# Minibinder design against a Lupinus EF-hand domain-containing protein

The target was an EF-hand domain-containing protein from Lupinus.

Target sequence: MAKFDSKALPSNLPMIEKKIREILRKADKNKDNCLSRDELKKAFKDFGSYWPDLRSYLAMKKADTNRDGHISGEDELDMLVDYILDCKSKHYKF

Starting binder: MIEEVIRFLKEKGFSPEVREIIRRELRSGGSAEKVKKVVKQNPNADDAAVQMIADAGEEAARAQNQ

Predicted structure:
């Protein structure tokens, strides 16, 4: 018996995460795999935030672990996605 | 609710003047720009306080637009 406890995660989580990553990919206008604060602000507007300036500030503080002012690399992007998933569960309807 | 957020900010040491600015912006569903400015000027504005303000602002704006 090798089943994982799927009750710990929403059943549609992979679909939601895929949508989040696609919106983030589109926000990376220069396709340098780095997300600036302004690109994050635009992304949060697309997620349905009414206060995207403040959300992008919080997201940057959460995910920018090397404090270079950008979200870059797989680890920082994963942290950003986790923060956005939390925001979606509370506030957004996508 | 907004008043629960304001009570939390009072516990964090936000001045009455700053709390009133935040209350007005939360009630109006207004621009986060004023809130961001006063938060950046306040040394008691830790991440928990900013998160709580943002959550309340999102709820207030959504309710006014729904």
């Amino acid at each position: 018996m090798a089943k994982f406890d799927s009750k710990a995660l929403p059943s549609n989580l992979p679909m939601i995460e895929k949508k989040i990553r696609e919106i983030l990919r589109k926000a990376d206008k220069n396709k340098d795999n780095c997300l600036s604060r302004d690109e994050l602000k635009k992304a949060f507007k697309d997620f349905g935030s009414y206060w995207p300036d403040l959300r992008s500030y919080l997201a940057m503080k959460k995910a920018d672990t090397n404090r270079d002012g950008h979200i870059s690399g797989e680890d920082e992007l994963d942290m950003l996605v986790d923060y956005i998933l939390d925001c979606k569960s509370k506030h957004y309807k996508f | 609710m907004i008043e629960e957020v304001i009570r939390f900010l009072k516990e964090k040491g936000f001045s009455p003047e700053v709390r009133e600015i935040i209350r007005r912006e939360l009630r109006s569903g207004g621009s986060a720009e004023k809130v961001k400015k006063v938060v950046k000027q306040n040394p008691n504005a830790d991440d928990a306080a900013v998160q709580m303000i943002a959550d309340a602002g999102e709820e207030a704006a959504r309710a006014q637009n729904q």

All structures and effects described here were predicted by computation, and none was tested experimentally.

## Helices 3 and 4 of the binder

In round 1, swapping in A54Y/D55E/A61W was predicted to leave a much weaker binder than the starting design, the first baseline. On the binder's helix 4, A54 and A61 had rested against target L54 and Y50, while D55 had paired with target R55 and hydrogen-bonded to H91. The variant could not be placed reliably. Two large rings may have crowded a face that fitted closely with alanines.

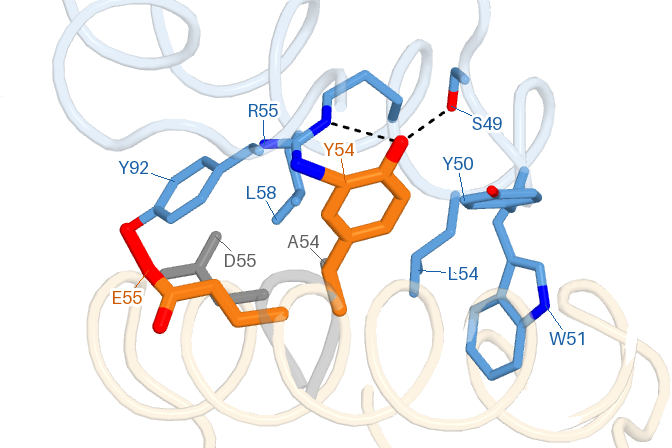
A54Y and D55E near target Y50, W51, L54 and R55, with old side chains in gray, new ones in orange and target residues in blue. Throughout, dashed lines are the polar contacts of just the one model drawn; the discussion ignores those that don't recur across predictions.

Predicted affinity for the round 2 variant, Q51Y/E58Y, went down. Binder Q51 had hydrogen-bonded to target Y83, and binder E58 had combined a salt bridge to target R55 with hydrogen bonds to S49 and the Y50 backbone. No dependable model of the new complex emerged, but tyrosine lacks the charge that the salt bridge required.

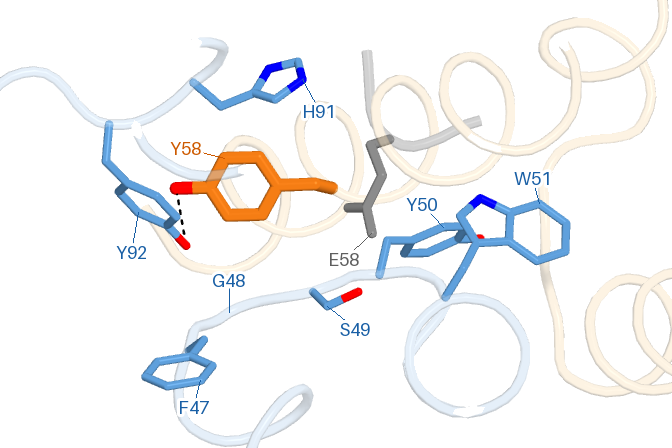
E58Y among target S49, Y50, W51, H91 and Y92.

With K36R/Q51E in round 3, the complex was predicted to form more readily. On helix 3, binder R36 kept the lysine's salt bridge to target D53 and extended its packing to R37 and Y57, despite sharing R37's positive charge. Binder E51 preserved the hydrogen bond to target Y83, packed against it and L58, and added a salt bridge to R55. Either the wider packing or the new charge pair could have helped, and both replacements entered the baseline.

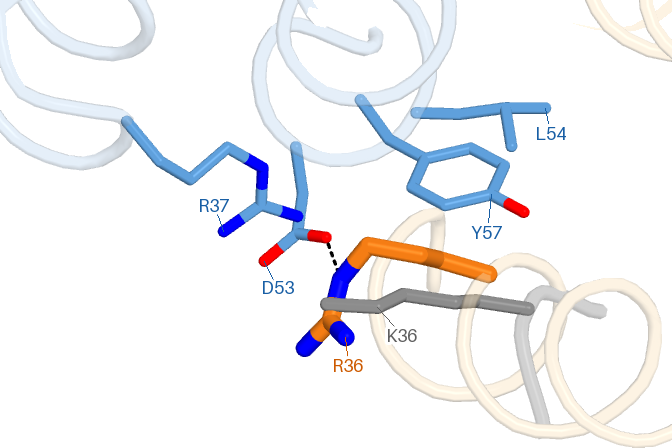
K36R beside target R37, D53, L54 and Y57.

Introducing V35L/A54E/R62Y in round 4 left a much weaker predicted binder. In the baseline, binder V35 lay against target W51 and binder A54 against target L54, while binder R62 touched target Y50 and hydrogen-bonded to the H91 backbone. The variant's placement was uncertain. Pressing a charged glutamate against a leucine was one plausible cost.

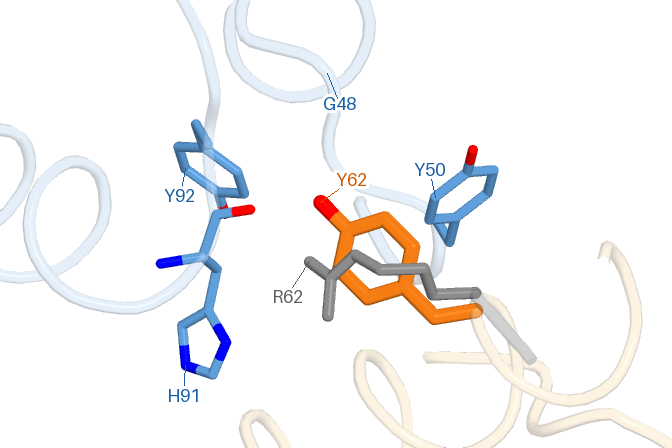
R62Y near target Y50, H91 and Y92, with the variant overlaid on the earlier design's pose.

## The periphery and the length of helix 4

In round 5, computed affinity for E17T/S31A fell. Neither binder position, one in helix 2 and one in the following loop, held a lasting target contact before or after. Binder E51 lost its packing against target L58 and binder E58 gained some against target H91, but these indirect changes did not clearly explain the result.

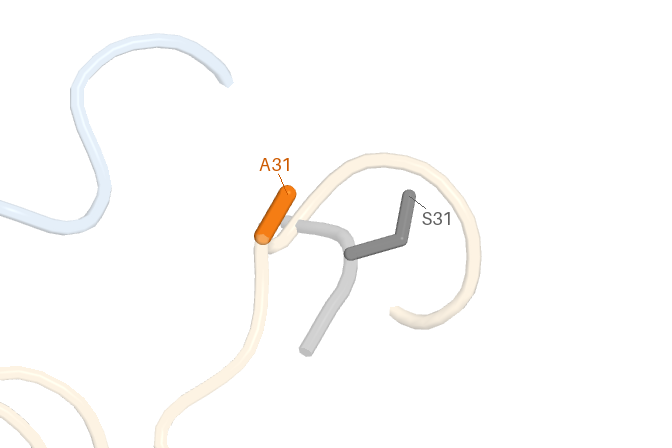
S31A, with no target residue near enough to be drawn.

Upon V50L/R62W in round 6, the modelled complex formed less readily. Binder V50 had nestled among target L54, Y57 and L58, whereas leucine reached only Y57, suggesting that the longer side chain fitted this hydrophobic patch poorly. Binder W62 exchanged the arginine's contacts with target Y50 and H91 for packing against Y92 and K93.

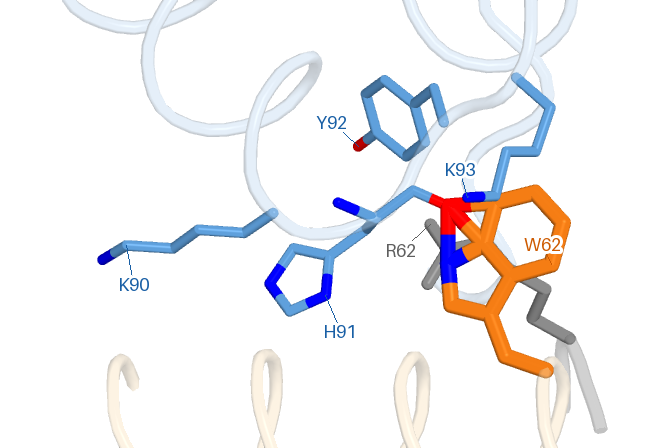
R62W near target K90, H91, Y92 and K93, with the old binder overlaid on the new pose.

Swapping in M52K/E59D/R62W in round 7 gave a stronger predicted binder. Binder position 52 stayed out of steady contact, D59 kept the hydrogen bond to target H91, and binder W62 this time lay against target Y50, a pairing of two aromatic side chains. Binder D47 also gained packing against target L58, as did binder E58 against target H91 and Y92. All three replacements joined the baseline, though none could be credited alone, especially as R62W had also been part of round 6.

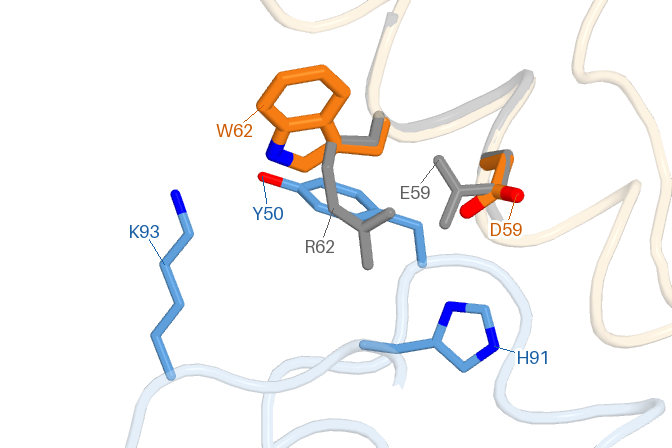
R62W and E59D beside target Y50, H91 and K93.

Predicted affinity for D55S/A61D dropped sharply in round 8. Binder D55 had formed salt bridges with target R55 and K90, which a short, neutral serine cannot do. The other replacement put a charge where binder A61 had met the ring of target Y50. Both were plausible costs, although there was no reliable pose to check them against.

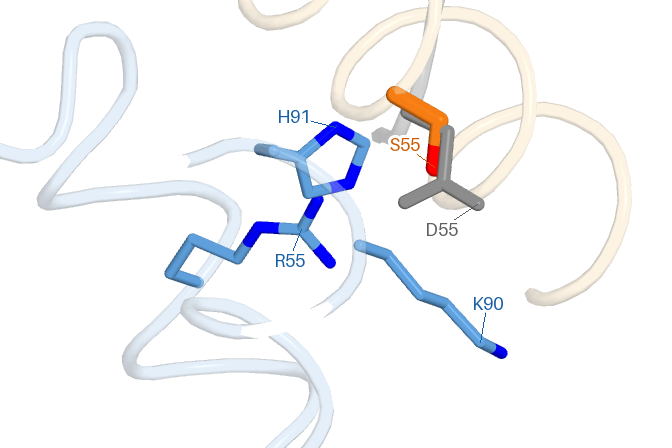
D55S facing target R55, K90 and H91.

## Around target W51, L54 and Y57

With G30W/N65Y in round 9, the complex was expected to form far less readily. The backbone of binder G30 had hydrogen-bonded to target W51; tryptophan instead packed against Y50 and W51, while binder Y65 gave up the asparagine's contact with target Y50. The binder shifted, bringing its E17 and V18 to target Y57 but taking its L26 and A32 off target W51. The new packing apparently did not repay what it displaced.

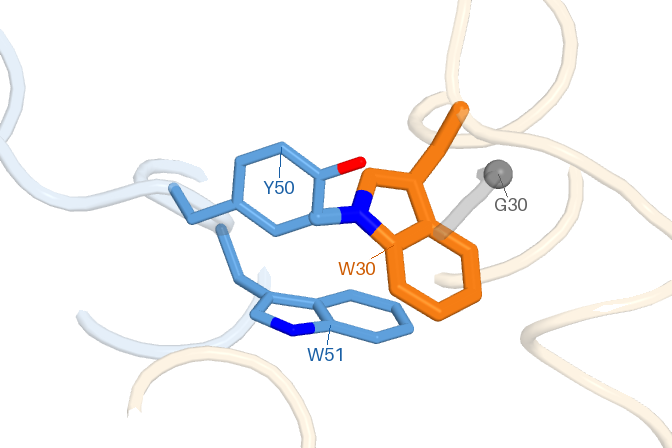
G30W next to target Y50 and W51.

In round 10, introducing I6L/K40R was predicted to weaken binding greatly. Binder position 6, in helix 1, had no steady target contact in either form. Binder K40 had leaned on target Y57, which arginine only grazed, and binder E58 lost packing against target W51 and Y92. These changes accounted only partly for so large a drop.

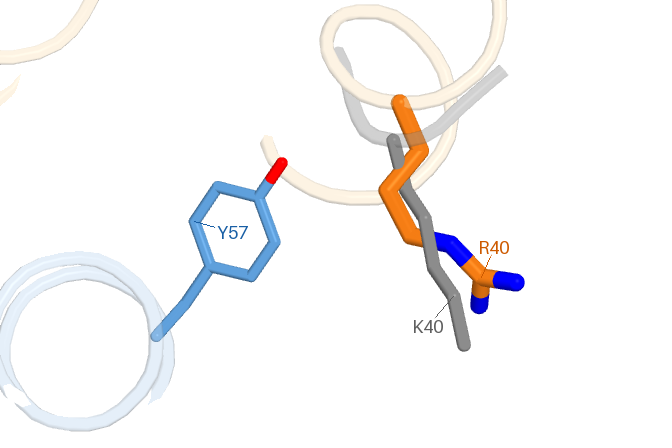
K40R beside target Y57.

Modelled affinity for E17T/V35I went down steeply in round 11. Binder V35 had touched both target W51 and L54, but isoleucine retained only W51, and the backbone hydrogen bond from binder G30 to that tryptophan disappeared. The extra carbon may have disturbed a close fit. E17T again made no lasting contact, but after round 5 it could not be assumed harmless.

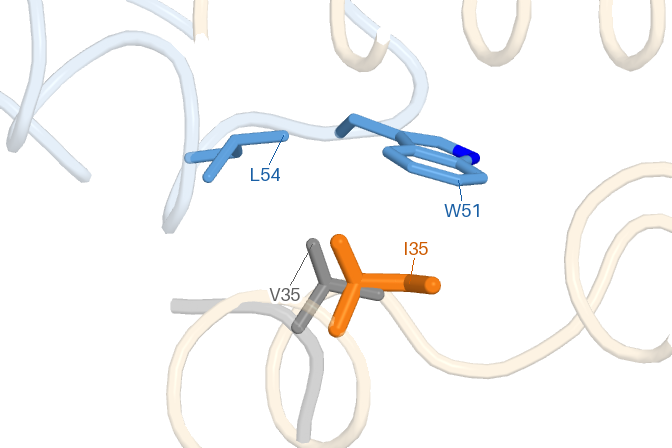
V35I beside target W51 and L54.

Upon I6L/V50L in round 12, the predicted complex formed much less readily. Binder V50, which in this baseline packed against target L54 and L58, gave way to a leucine touching Y57 and L58. Binder G30 also lost its hydrogen bond to target W51. Binder position 6 remained out of contact, so any contribution from it was presumably indirect.

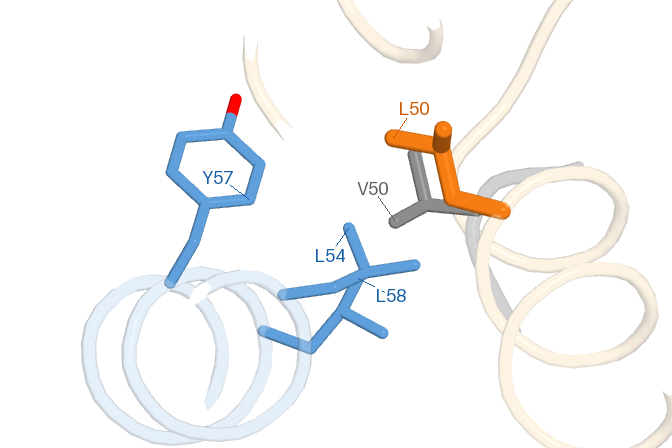
V50L among target L54, Y57 and L58.

Swapping in V35I/V38I in round 13 was expected to leave a far weaker binder. As in round 11, binder I35 kept target W51 but lost L54, while binder position 38 made no sustained contact with either side chain. Seeing this again with a different partner replacement suggested that valine was the better size at position 35.

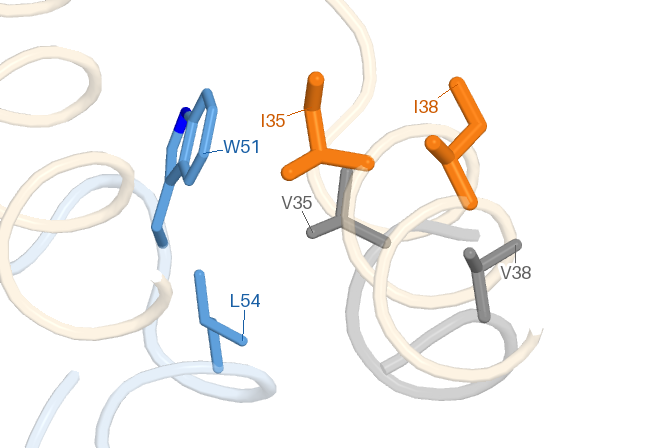
V35I and V38I shown with target W51 and L54.

In round 14, predicted affinity for R7K/V50L fell markedly. Binder position 7 kept its charge and stayed off the interface, and binder L50 again traded target L54 for Y57. Every variant carrying V50L had lost that contact with L54 and fared worse, which pointed to the leucine as a shared cause without isolating it.

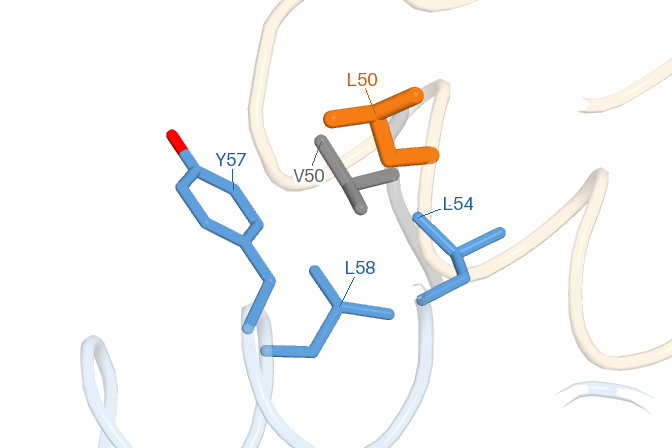
V50L shown with target L54, Y57 and L58.

## Around target D53, R37 and R55

With E33T/R36K in round 15, the complex was predicted to form far less readily. Threonine removed binder E33 from the like-charged target D53, but also removed their packing. Binder K36 kept the salt bridge to target D53 and touched L54, while losing the arginine's packing against R37 and Y57. Binder D47 and E51 both came off target L58, so lost packing may have outweighed any relief of repulsion.

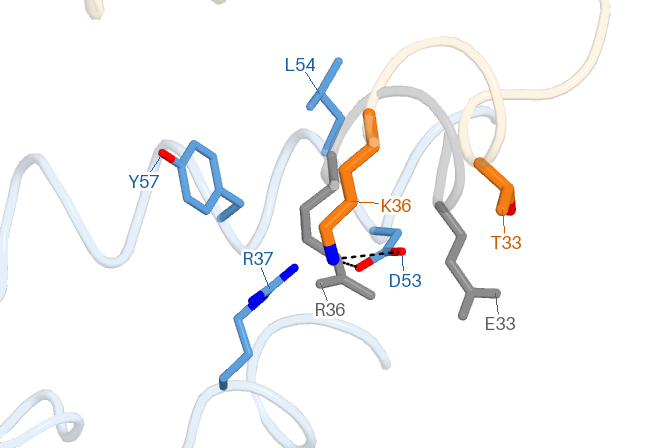
R36K and E33T near target R37, D53, L54 and Y57.

Introducing V39A/E58L in round 16 left a much weaker binder in the predictions. Binder V39 had only brushed target L54 and Y57, and alanine held neither. Binder L58 packed against target R55 and Y92 but could not supply the glutamate's salt bridge to R55 or its hydrogen bonds to S49, Y92 and the Y50 backbone. The pose shifted, and the loss of this polar network seemed the likelier cause of the drop.

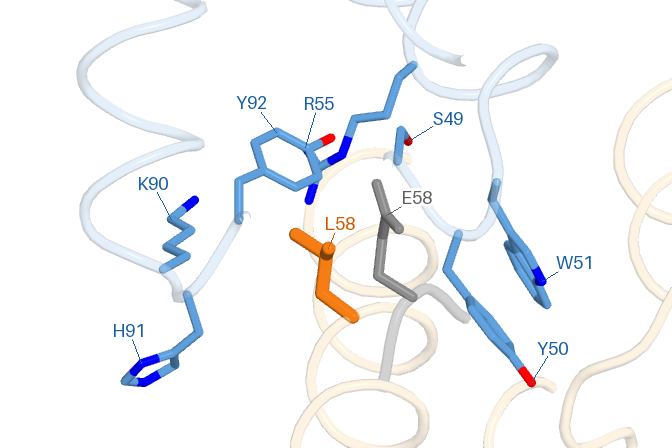
E58L among target S49, Y50, W51, R55 and Y92.

Computed affinity for the round 17 variant, E33K/I53P, decreased greatly. Binder E33 had sat against target D53, and binder I53 had lightly touched target W51 and L54. Lysine could in principle complement the aspartate, but no trustworthy pose was obtained. Proline lacks the backbone hydrogen that helices depend on and may have distorted helix 4.

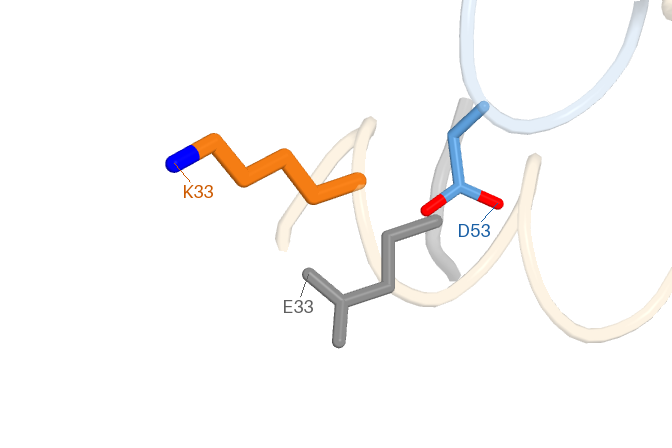
E33K near target D53, with the variant overlaid on the earlier design's pose.

Upon G30E/E33K/A60V in round 18, the modelled complex formed much less readily. None of the new residues engaged the target steadily. Binder E30 lost the glycine's backbone hydrogen bond to target W51, and binder K33 formed no salt bridge with target D53. The loop may have relied on glycine's flexibility, and an opposite charge near D53 did not guarantee a pairing.

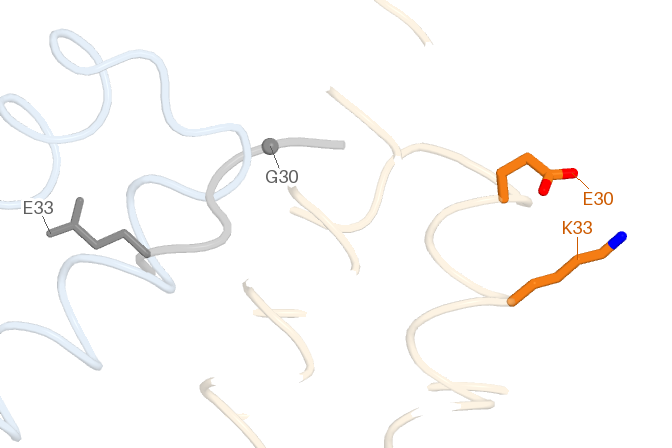
E33K and G30E, with the old binder overlaid on the new pose and no target residue near enough to be drawn.

In round 19, swapping in F14Y/R36L gave a stronger predicted binder, which became the baseline. Neither new residue held a steady target contact. Losing binder R36 ended a salt bridge with target D53, but also a close approach to the like-charged R37. The binder shifted, releasing its G30 and A32 from target W51 and engaging helix 2: binder E17 paired with target R37 and, along with binder V18, packed against target Y57. The gain probably came from this rearrangement, though the roles of the two replacements were not separated.

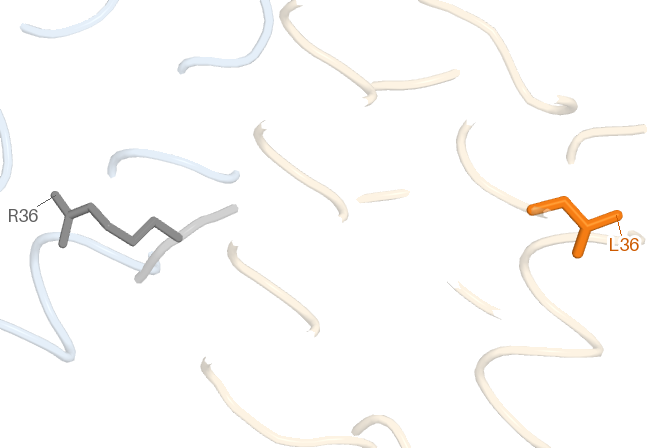
R36L, with the old binder overlaid on the new pose and no target residue within drawing distance.

## The whole interface

The best design was that of round 19, with far stronger predicted binding than the starting design and a confidently modelled interface. Relative to the start, it carried F14Y/K36L/Q51E/M52K/E59D/R62W.

Final binder: MIEEVIRFLKEKGYSPEVREIIRRELRSGGSAEKVLKVVKQNPNADDAAVEKIADAGEDAAWAQNQ

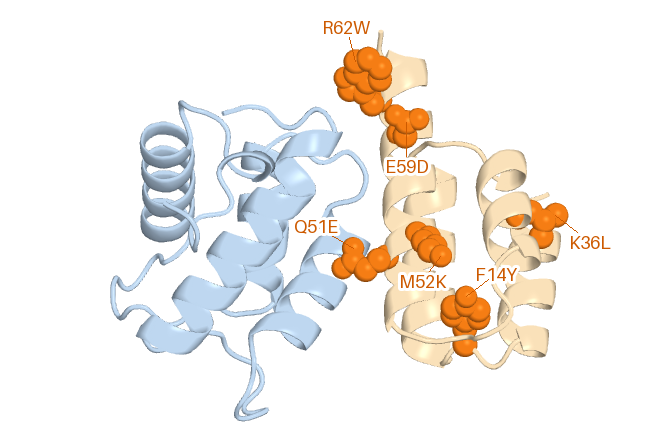
The whole final complex, with the target in pale blue, the binder in pale orange and side chains that differ from the start as orange spheres.

The predictions favored an acidic face on binder helix 4. Its E51, D55 and E58 all formed salt bridges with target R55, while binder D55 also reached target K90 and binder D47 paired with target K61. Hydrogen bonds linked binder E51 to target Y83, binder E58 to target S49 and Y92, and binder D59 to target H91.

Hydrophobic contacts were best served by compact side chains: binder V35 against target W51, binder V50 and A54 against target L54, and binder A61 against target Y50. A large aromatic fitted farther along, where binder W62 met target Y50 and H91. In the final pose, helix 2 added nonpolar packing from V18, I21, I22 and L26 across target W51, L54 and Y57, with binder E17 and R24 complementing the charges of target R37 and D53. Binder position 36 then needed no positive charge.

Since replacements always came in groups, the cautions for individual positions remained inferences. On the binder, the predictions disfavored enlarging V35 or V50, adding bulk or charge at A54 or A61, removing the acid at D55 or E58, replacing the loop's G30, and putting proline into helix 4. Variants that replaced E17 or E33 also fared worse, so the predictions favored keeping those glutamates along with the small, close-packed residues and the acids around target R55.